# Sequence changes in a nanobody designed against the BRPF3 bromodomain

The target is the bromodomain of human bromodomain and PHD finger-containing protein 3 (BRPF3): LELMPFNVLLRTTLDLLQEKDPAHIFAEPVNLSEVPDYLEFISKPMDFSTMRRKLESHLYRTLEEFEEDFNLIVTNCMKYNAKDTIFHRAAVRLRDLGGAILRHA

The starting binder is a 120-residue nanobody: QLQLVESGGGLVQAGGSMRLSCAASGTIIRVVVGWHRQAPGKQRELVARILGDLAEYDDSVKGRFTISRDNTKNTVYLQMNSLKVEDTAVYYCAAFSISGGRISDEFAYWGQGTQVTVSS

Co-folded model of the target and the binder:
């Protein structure tokens, strides 16, 4: 029986998820000075750096909380960007590849 | 300020090939880079663009043109094969901000353009 500490599982999973964002679109928070209307559409911004900070601060108590934040990264981008844009397509790709990773975790 | 310089244009016979280069003065990792073209009497139109490993192509060039990038040289390439007379145009490199997952023409950077002429 092999047991993996929860935070090691989440860190490994986060690394795998982030590898599916090669353009680093979701690496850092949306810059509100460059996108001043963002919070009019998006109530809870999320990005990989914020997830990593929360993980290292032991703020994820369940896998569901972790998955919820990952889903925010994807759904925020799909909500803010029209469906015929390359950014919307990047979010769809991350959702699909990330879904496969999360099913395996 | 991102500066863009196109090169590689010129005269080519129909059925031939040509490779355009777009050299950027800074990193292109978090930037959408695209090629647009403007034929005489027509509006500028998107040909291809790239973000990371995601590429988009206008239907008129699918299967013939390939966009690619070299992040270590901050350069984007457009490989144009099976060229047609209809591909004759000035080709412009353009870069767009992606902050917040948004493309905005307000913040676009454009090169000076390079002429591609396809003769029959």
């Amino acid at each position: 029986l092999e047991l993996m500490p929860f935070n090691v599982l989440l860190r490994t999973t986060l690394d795998l998820l982030q590898e599916k964002d090669p353009a680093h679109i979701f690496a850092e928070p949306v810059n509100l000075s460059e996108v001043p209307d963002y919070l009019e559409f998006i109530s809870k911004p999320m990005d990989f750096s914020t997830m990593r900070r929360k993980l290292e601060s032991h703020l994820y108590r369940t896998l569901e909380e972790f998955e919820e934040d990952f889903n925010l990264i994807v759904t925020n981008c799909m909500k803010y960007n029209a469906k015929d844009t390359i950014f919307h397509r990047a979010a769809v790709r991350l959702r699909d590849l990330g879904g496969a990773i999360l099913r395996h975790a | 300020q991102l500066q863009l310089v196109e090169s590689g244009g010129g005269l080519v016979q129909a059925g031939g090939s040509m490779r355009l280069s777009c050299a950027a003065s800074g990193t292109i990792i978090r930037v959408v880079v695209g090629w647009h073209r403007q034929a005489p009497g027509k509006q500028r139109e998107l040909v291809a663009r790239i973000l990371g490993d995601l590429a988009e192509y206008d239907d008129s060039v699918k299967g013939r043109f390939t966009i690619s990038r070299d992040n270590t040289k901050n350069t984007v390439y457009l490989q144009m094969n099976s060229l047609k007379v209809e591909d004759t145009a000035v080709y412009y490199c353009a870069a767009f901000s992606i902050s917040g997952g948004r493309i905005s023409d307000e913040f676009a950077y454009w090169g000076q353009g390079t002429q591609v002429t396809v003769s029959s």

The site on the target combines helical residues, including Tyr80, Ile86, Phe87, Arg89 and Arg93, with loops around Pro22–Ile25, Glu34–Asp37 and Asn81–Thr85. All structures, and all judgments of whether a mutation helps or harms binding, are computed rather than measured.

Each design mutates the parent sequence, meaning the best nanobody so far. The starting nanobody has no reliably modelled position on the target, so its contacts are unknown. Numbering runs sequentially along each chain and follows no antibody scheme.

## 1. Positions 98 and 100

In CDR3, the third binding loop, this design changes isoleucine 98 to valine and glycine 100 to arginine. It scores as poorly as the parent sequence. Trimming one side chain and adding a positive charge leaves the binding mode unresolved.

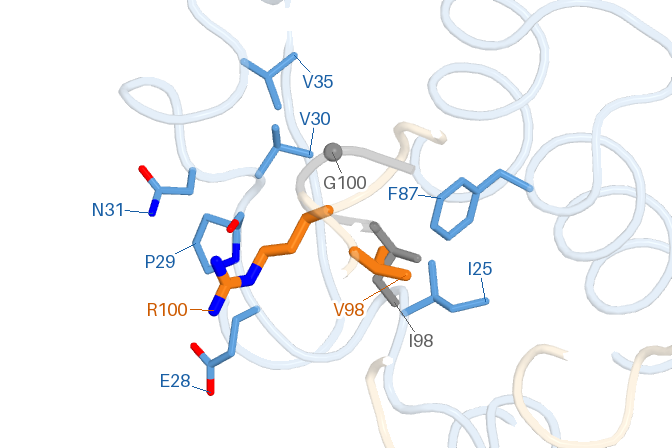
Isoleucine 98 to valine and glycine 100 to arginine, with old side chains gray, new ones orange, and target residues, including Ile25, Val35 and Phe87, blue. Each close-up shows one of several predicted models, with close polar atoms joined by dashes; only those that persist from model to model count as bonds in the text.

## 2. Positions 30 and 98

Arginine 30 to asparagine in CDR1 accompanies isoleucine 98 to aspartate. Predicted binding is about the same, and the more negatively charged nanobody still cannot be placed reliably.

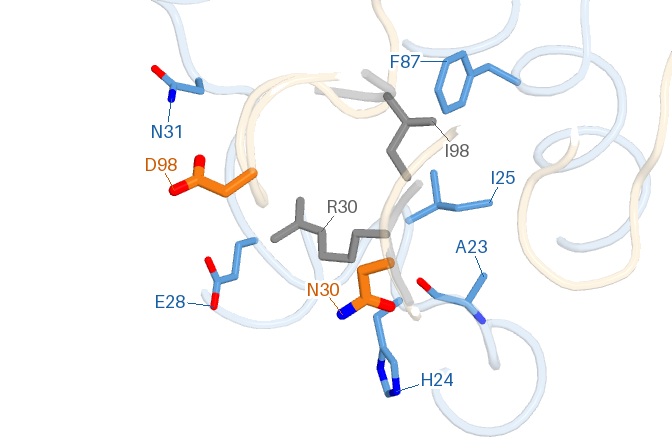
Arginine 30 to asparagine and isoleucine 98 to aspartate, with target His24, Ile25 and Phe87.

## 3. Positions 100 and 102

Glycine 100 to isoleucine and arginine 102 to isoleucine make CDR3 more hydrophobic. The score stays equally poor, and no dependable pose emerges.

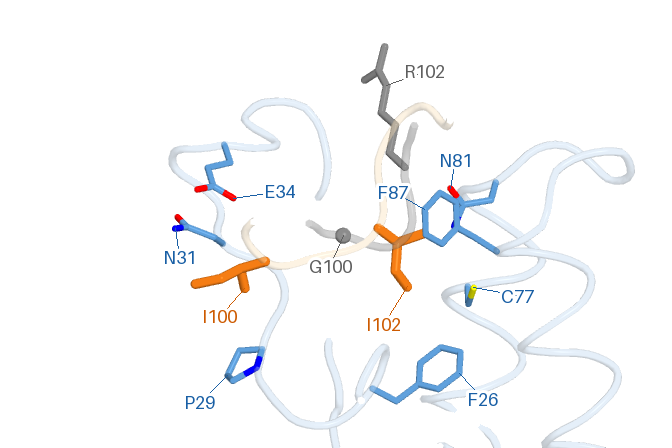
Glycine 100 and arginine 102 to isoleucine, with target Glu34, Asn81 and Phe87.

## 4. Positions 96 and 98

Phenylalanine 96 to leucine and isoleucine 98 to valine shrink two nonpolar CDR3 side chains. By the model, binding is as unlikely as before, and contacts remain undefined.

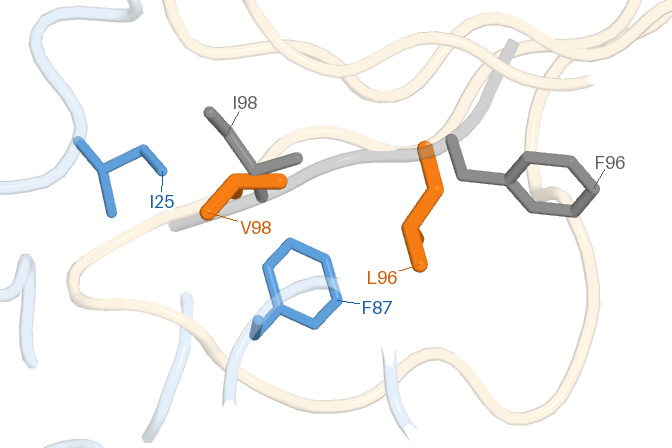
Phenylalanine 96 to leucine and isoleucine 98 to valine, with target Ile25 and Phe87.

## 5. Positions 30 and 56

Arginine 30 to tyrosine and glutamate 56 to isoleucine remove a charge each from CDR1 and CDR2. The design scores just as poorly as the parent sequence, with its placement still uncertain.

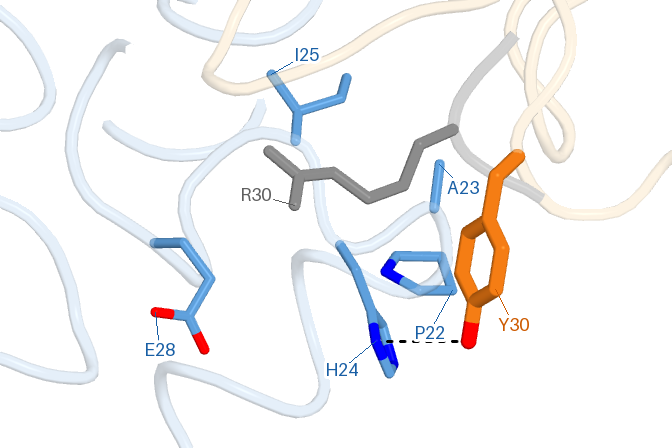
Arginine 30 to tyrosine, with target Ala23, His24 and Ile25.

## 6. Positions 99 and 102

Serine 99 to leucine and arginine 102 to methionine exchange polar CDR3 side chains for nonpolar ones. The prediction is again equally poor. As in design 3, added hydrophobicity seems insufficient to settle the loop on the target.

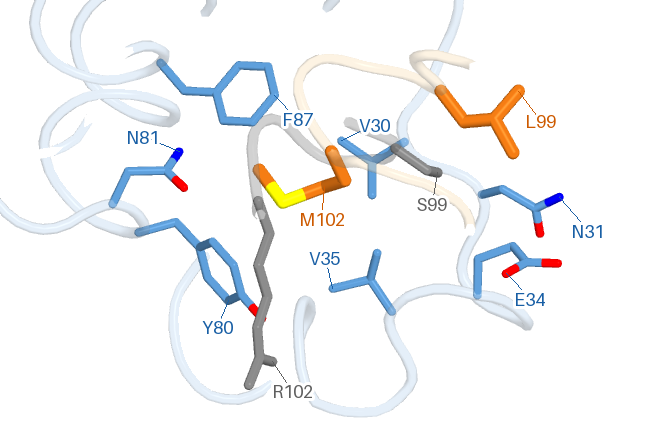
Serine 99 to leucine and arginine 102 to methionine, with target Val35, Tyr80 and Phe87.

## 7. Positions 96 and 103

Phenylalanine 96 to leucine is now paired with isoleucine 103 to glycine, also in CDR3. This design scores slightly above the parent sequence and replaces it. Glycine may let the loop bend more freely, but the pose is still too uncertain for contacts to explain the gain.

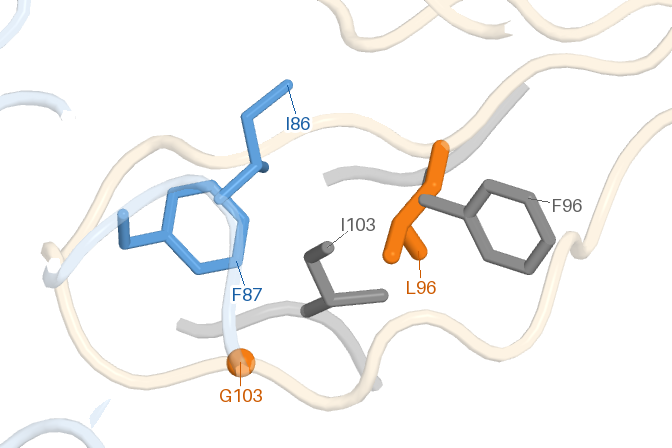
Phenylalanine 96 to leucine and isoleucine 103 to glycine, with target Ile86 and Phe87.

## 8. Positions 49 and 100

Arginine 49 to tyrosine in CDR2 and glycine 100 to tyrosine introduce two aromatic rings. The result is probably inferior by the score and is not kept. No trustworthy pose shows why.

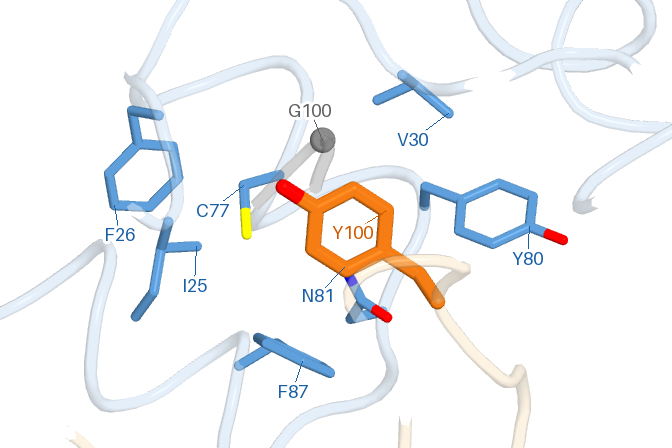
Glycine 100 to tyrosine, with target Tyr80, Asn81 and Phe87, and the old binder overlaid on the new pose.

## 9. Positions 54 and 102

Leucine 54 to valine shortens a CDR2 side chain, while arginine 102 to tyrosine trades a charge for a ring. Predicted binding hardly moves, so the parent sequence stays. The interface remains undefined.

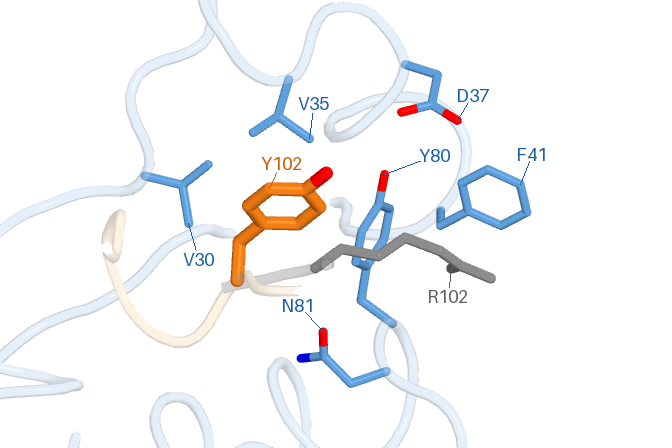
Arginine 102 to tyrosine, with target Asp37, Phe41 and Tyr80.

## 10. Positions 100, 101 and 105

CDR3 receives glycine 100 to arginine, glycine 101 to arginine and aspartate 105 to glutamate. Together they are predicted to boost binding, and the design becomes the parent sequence.

A pose can now be read. Binder Arg100 grazes target Val35 and Tyr80, Arg101 brushes target Tyr80, Asn81 and Thr85, and Glu105 rests against Thr85. Longer side chains and fewer glycines may give the loop both reach and order. No mutation can be credited alone, and Arg100 brings no gain in design 1.

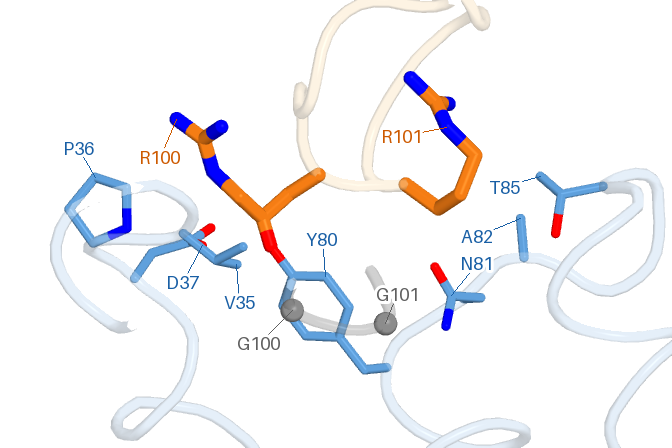
Glycines 100 and 101 to arginine, with target Val35, Tyr80 and Thr85, and the old binder overlaid on the new pose.

## 11. Positions 98 and 106

Isoleucine 98 to valine is combined with glutamate 106 to isoleucine in CDR3. Ile98 lies against target Glu34, whereas Glu106 has no consistent partner. The design scores about level with the parent sequence and is set aside.

Val98 only skims target Glu34 and Phe87, and Ile106 makes no lasting contact. Binder Arg101 gains contacts with target Asp37, Phe41 and Tyr80, without evident net benefit.

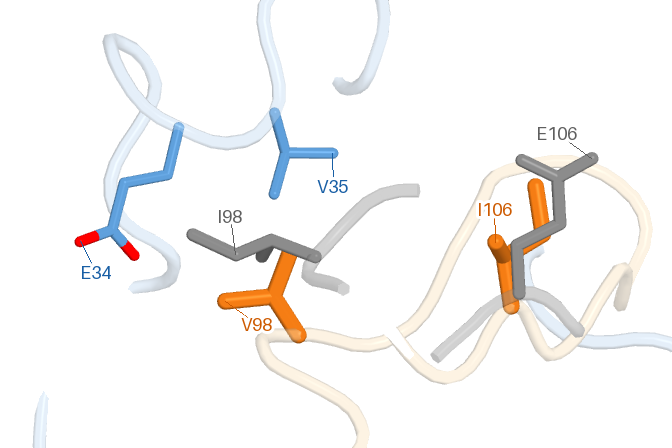
Isoleucine 98 to valine and glutamate 106 to isoleucine, with target Glu34 and Val35.

## 12. Positions 98, 104 and 106

Isoleucine 98 to valine and glutamate 106 to isoleucine return with serine 104 to threonine, at a CDR3 position lacking stable target contact. The combination is predicted to be tolerated but about neutral, and the parent sequence stands.

Val98 now meets target Ile25 and Phe87, while Thr104 and Ile106 find no regular partner. Binder Ser99 and Arg100 gain hydrogen bonds to target Glu34 and Asn81, respectively, and binder Ile29 leaves target Ala23. New hydrogen bonds evidently do not guarantee a better score.

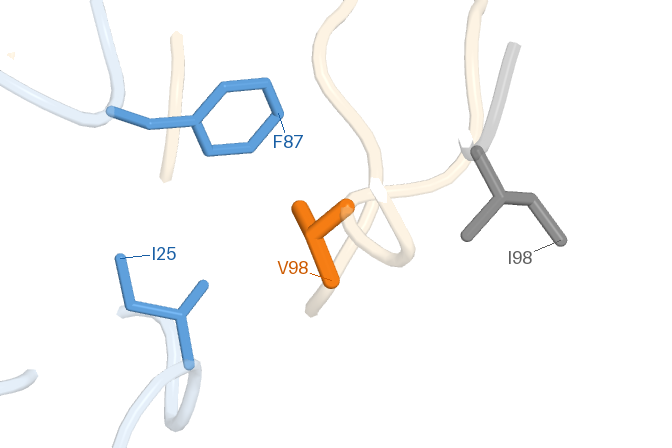
Isoleucine 98 to valine, with target Ile25 and Phe87, and the old binder overlaid on the new pose.

## 13. Positions 96 and 98

Leucine 96 to isoleucine and isoleucine 98 to valine alter residues touching target Phe87 and Glu34, respectively. The score is essentially unchanged, and neither is carried forward.

Ile96 loses target Phe87, which Val98 takes up. Binder Ser99 and Arg101 reach target Glu34 and Ile25, respectively, but Glu105 leaves target Thr85. Gains and losses may cancel.

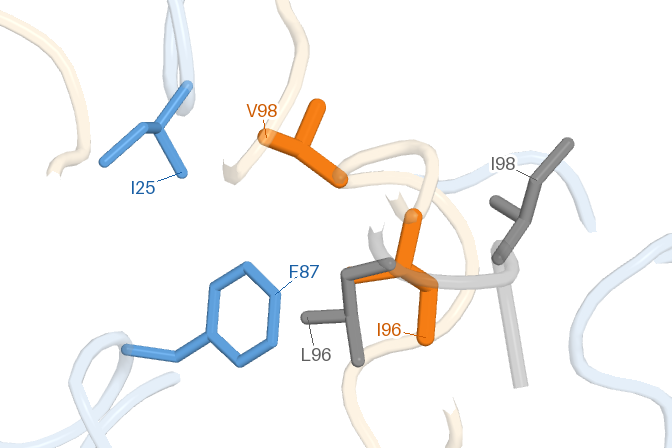
Leucine 96 to isoleucine and isoleucine 98 to valine, with target Ile25 and Phe87, and the old binder overlaid on the new pose.

## 14. Positions 30, 32 and 101

The mutations are arginine 30 to lysine, valine 32 to phenylalanine and arginine 101 to glutamine. In CDR1, Arg30 touches target His24 and hydrogen-bonds to its backbone, and Val32 sits against target Ile86 and Phe87. Arg101 lightly contacts target Tyr80, Asn81 and Thr85.

The design scores far below the parent sequence and loses its defined pose. A ring at position 32 may crowd the target helix, although the other mutations could contribute.

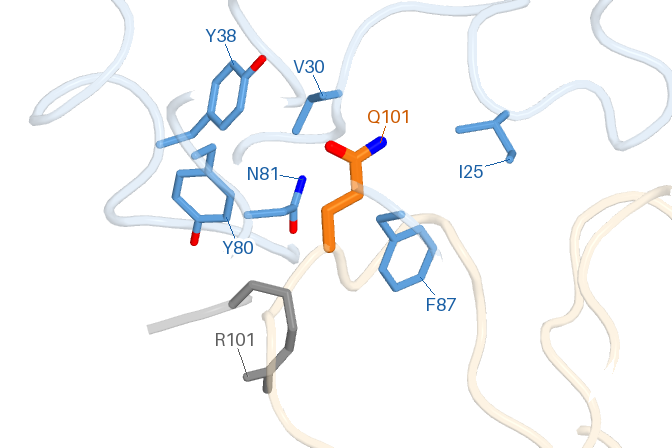
Arginine 101 to glutamine, with target Tyr80, Asn81 and Phe87, and the old binder overlaid on the new pose.

## 15. Positions 98 and 104

This design pairs isoleucine 98 to valine with serine 104 to threonine. Ile98 touches target Glu34, while Ser104 has no persistent contact. The result is far superior by the score and becomes the parent sequence.

Val98 keeps the Glu34 contact, and Thr104 remains unengaged. Binder Arg100 gains a backbone-to-backbone hydrogen bond with target Glu34 and a hydrogen bond to target Asn81. Arg101 settles against target Asp37, and binder Ile29 leaves target Ala23.

The pair may seat CDR3 better, since Val98 brings no gain in other combinations. Design 12 differs only in having Ile106, which implies that Glu106 matters here, though direct contacts do not explain why.

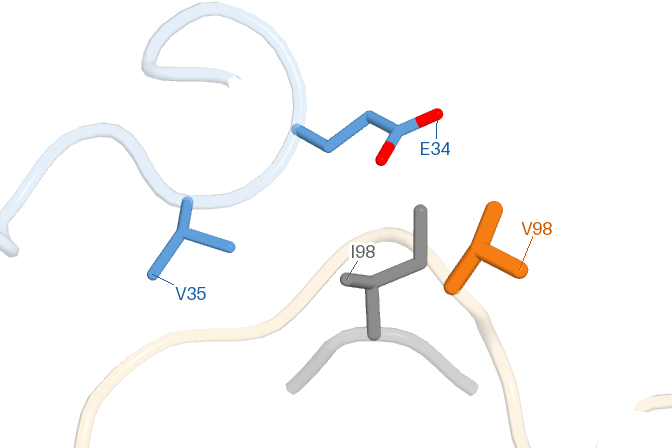
Isoleucine 98 to valine, with target Glu34 and Val35.

## 16. Positions 29 and 96

Isoleucine 29 to leucine alters a CDR1 residue that grazes target Ala23 and His24, and leucine 96 to tyrosine alters one resting on target Phe87. The pair is predicted to diminish binding greatly and is dropped.

Both new residues keep those partners, but the pose shifts. Despite new contacts elsewhere, binder Val32 leaves target Ile86, and Arg49 loses its hydrogen bond to the target Asp84 backbone. The bulkier tyrosine may push the nanobody out of register.

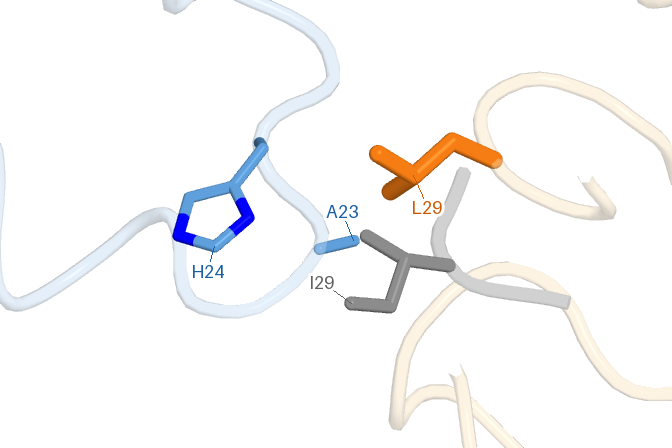
Isoleucine 29 to leucine, with target Ala23 and His24.

## 17. Positions 51 and 101

Leucine 51 to phenylalanine in CDR2 accompanies arginine 101 to asparagine. Leu51 nestles among target Ala23, Ile25, Ile86 and Phe87, and Arg101 touches target Asp37. By the model, this design is far less likely to bind than the parent sequence.

No reliable pose survives. Phenylalanine may overfill the nonpolar niche, and losing a positive charge beside Asp37 may also hurt.

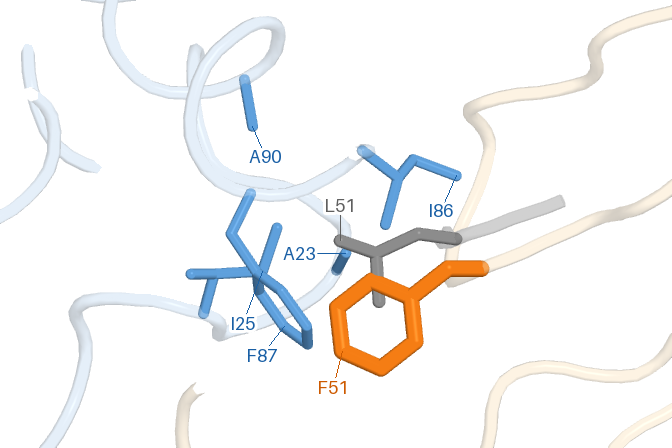
Leucine 51 to phenylalanine, with target Ala23, Ile25, Ile86 and Phe87.

## 18. Positions 31 and 101

Valine 31 to alanine trims a CDR1 residue with no regular target contact, and arginine 101 to serine shortens the partner of target Asp37. The combination is predicted to be strongly damaging and is not retained.

Ala31 remains unengaged, while Ser101 moves to target Asn81, Ala82 and Phe87. In CDR2, Arg49, Asp53 and Leu54 lose their respective contacts with target Asp84, Pro22 and Arg89. Either mutation might disturb the loop arrangement that keeps CDR2 in place.

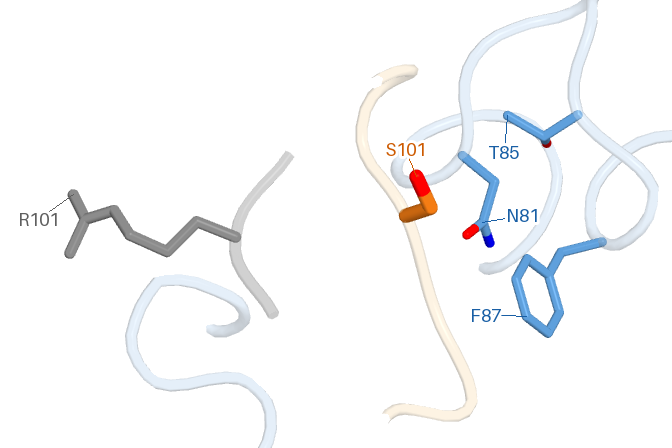
Arginine 101 to serine, with target Asn81, Thr85 and Phe87, and the old binder overlaid on the new pose.

## 19. Positions 54 and 56

Leucine 54 to tryptophan and glutamate 56 to tyrosine both lie in CDR2. Leu54 contacts target Ile86, Arg89, Ala90 and Arg93, while Glu56 touches Ile86 and forms a salt bridge with Arg89. The design scores far below the parent sequence.

Its placement becomes uncertain. Excess bulk against the helix and loss of the charge pair are both plausible causes.

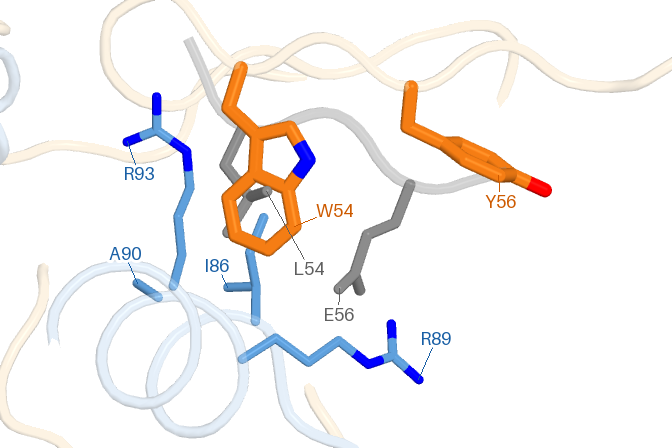
Leucine 54 to tryptophan and glutamate 56 to tyrosine, with target Ile86, Arg89, Ala90 and Arg93.

## What the target asks of a binder

Design 15 is the best overall: QLQLVESGGGLVQAGGSMRLSCAASGTIIRVVVGWHRQAPGKQRELVARILGDLAEYDDSVKGRFTISRDNTKNTVYLQMNSLKVEDTAVYYCAALSVSRRRGTEEFAYWGQGTQVTVSS

It carries Leu96 and Gly103 from design 7, Arg100, Arg101 and Glu105 from design 10, and its own Val98 and Thr104. It scores far above the starting nanobody, and its interface is modelled with moderate confidence.

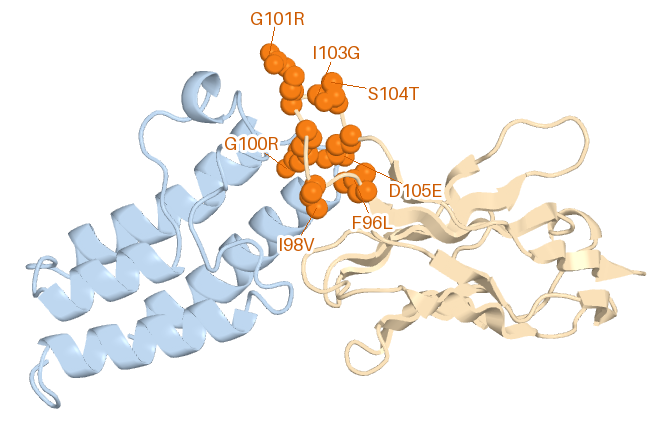
The final complex, with the target pale blue, the binder pale orange, and side chains that differ from the start as orange spheres.

The predictions favor modest aliphatic side chains at binder positions 32, 51, 54 and 96, covering the nonpolar patch around target Ile86 and Phe87. Beside it, acidic binder residues Asp53 and Glu56 form salt bridges with target Arg93 and Arg89, respectively. Binder Arg30 lies against target His24 and Ile25, and binder Arg49 hydrogen-bonds to the target Asp84 backbone despite the like charge of nearby Arg89.

In CDR3, the favored arrangement places Val98 against target Glu34 and uses long polar side chains farther along. Arg100 engages target Glu34, Asn81 and Phe87, Arg101 meets target Asp37, and Glu105 rests on target Thr85. Arg102 lies against target Phe41 and Tyr80 and forms hydrogen bonds with target Asp37, Lys79 and Tyr80. The predictions also favor keeping binder Glu106, despite its lack of a steady contact.

They argue against aromatic residues at binder positions 32, 51, 54, 56 and 96, and against replacing Arg101 with a shorter, neutral residue. Each such mutation is tested alongside others, so its individual cost remains an inference.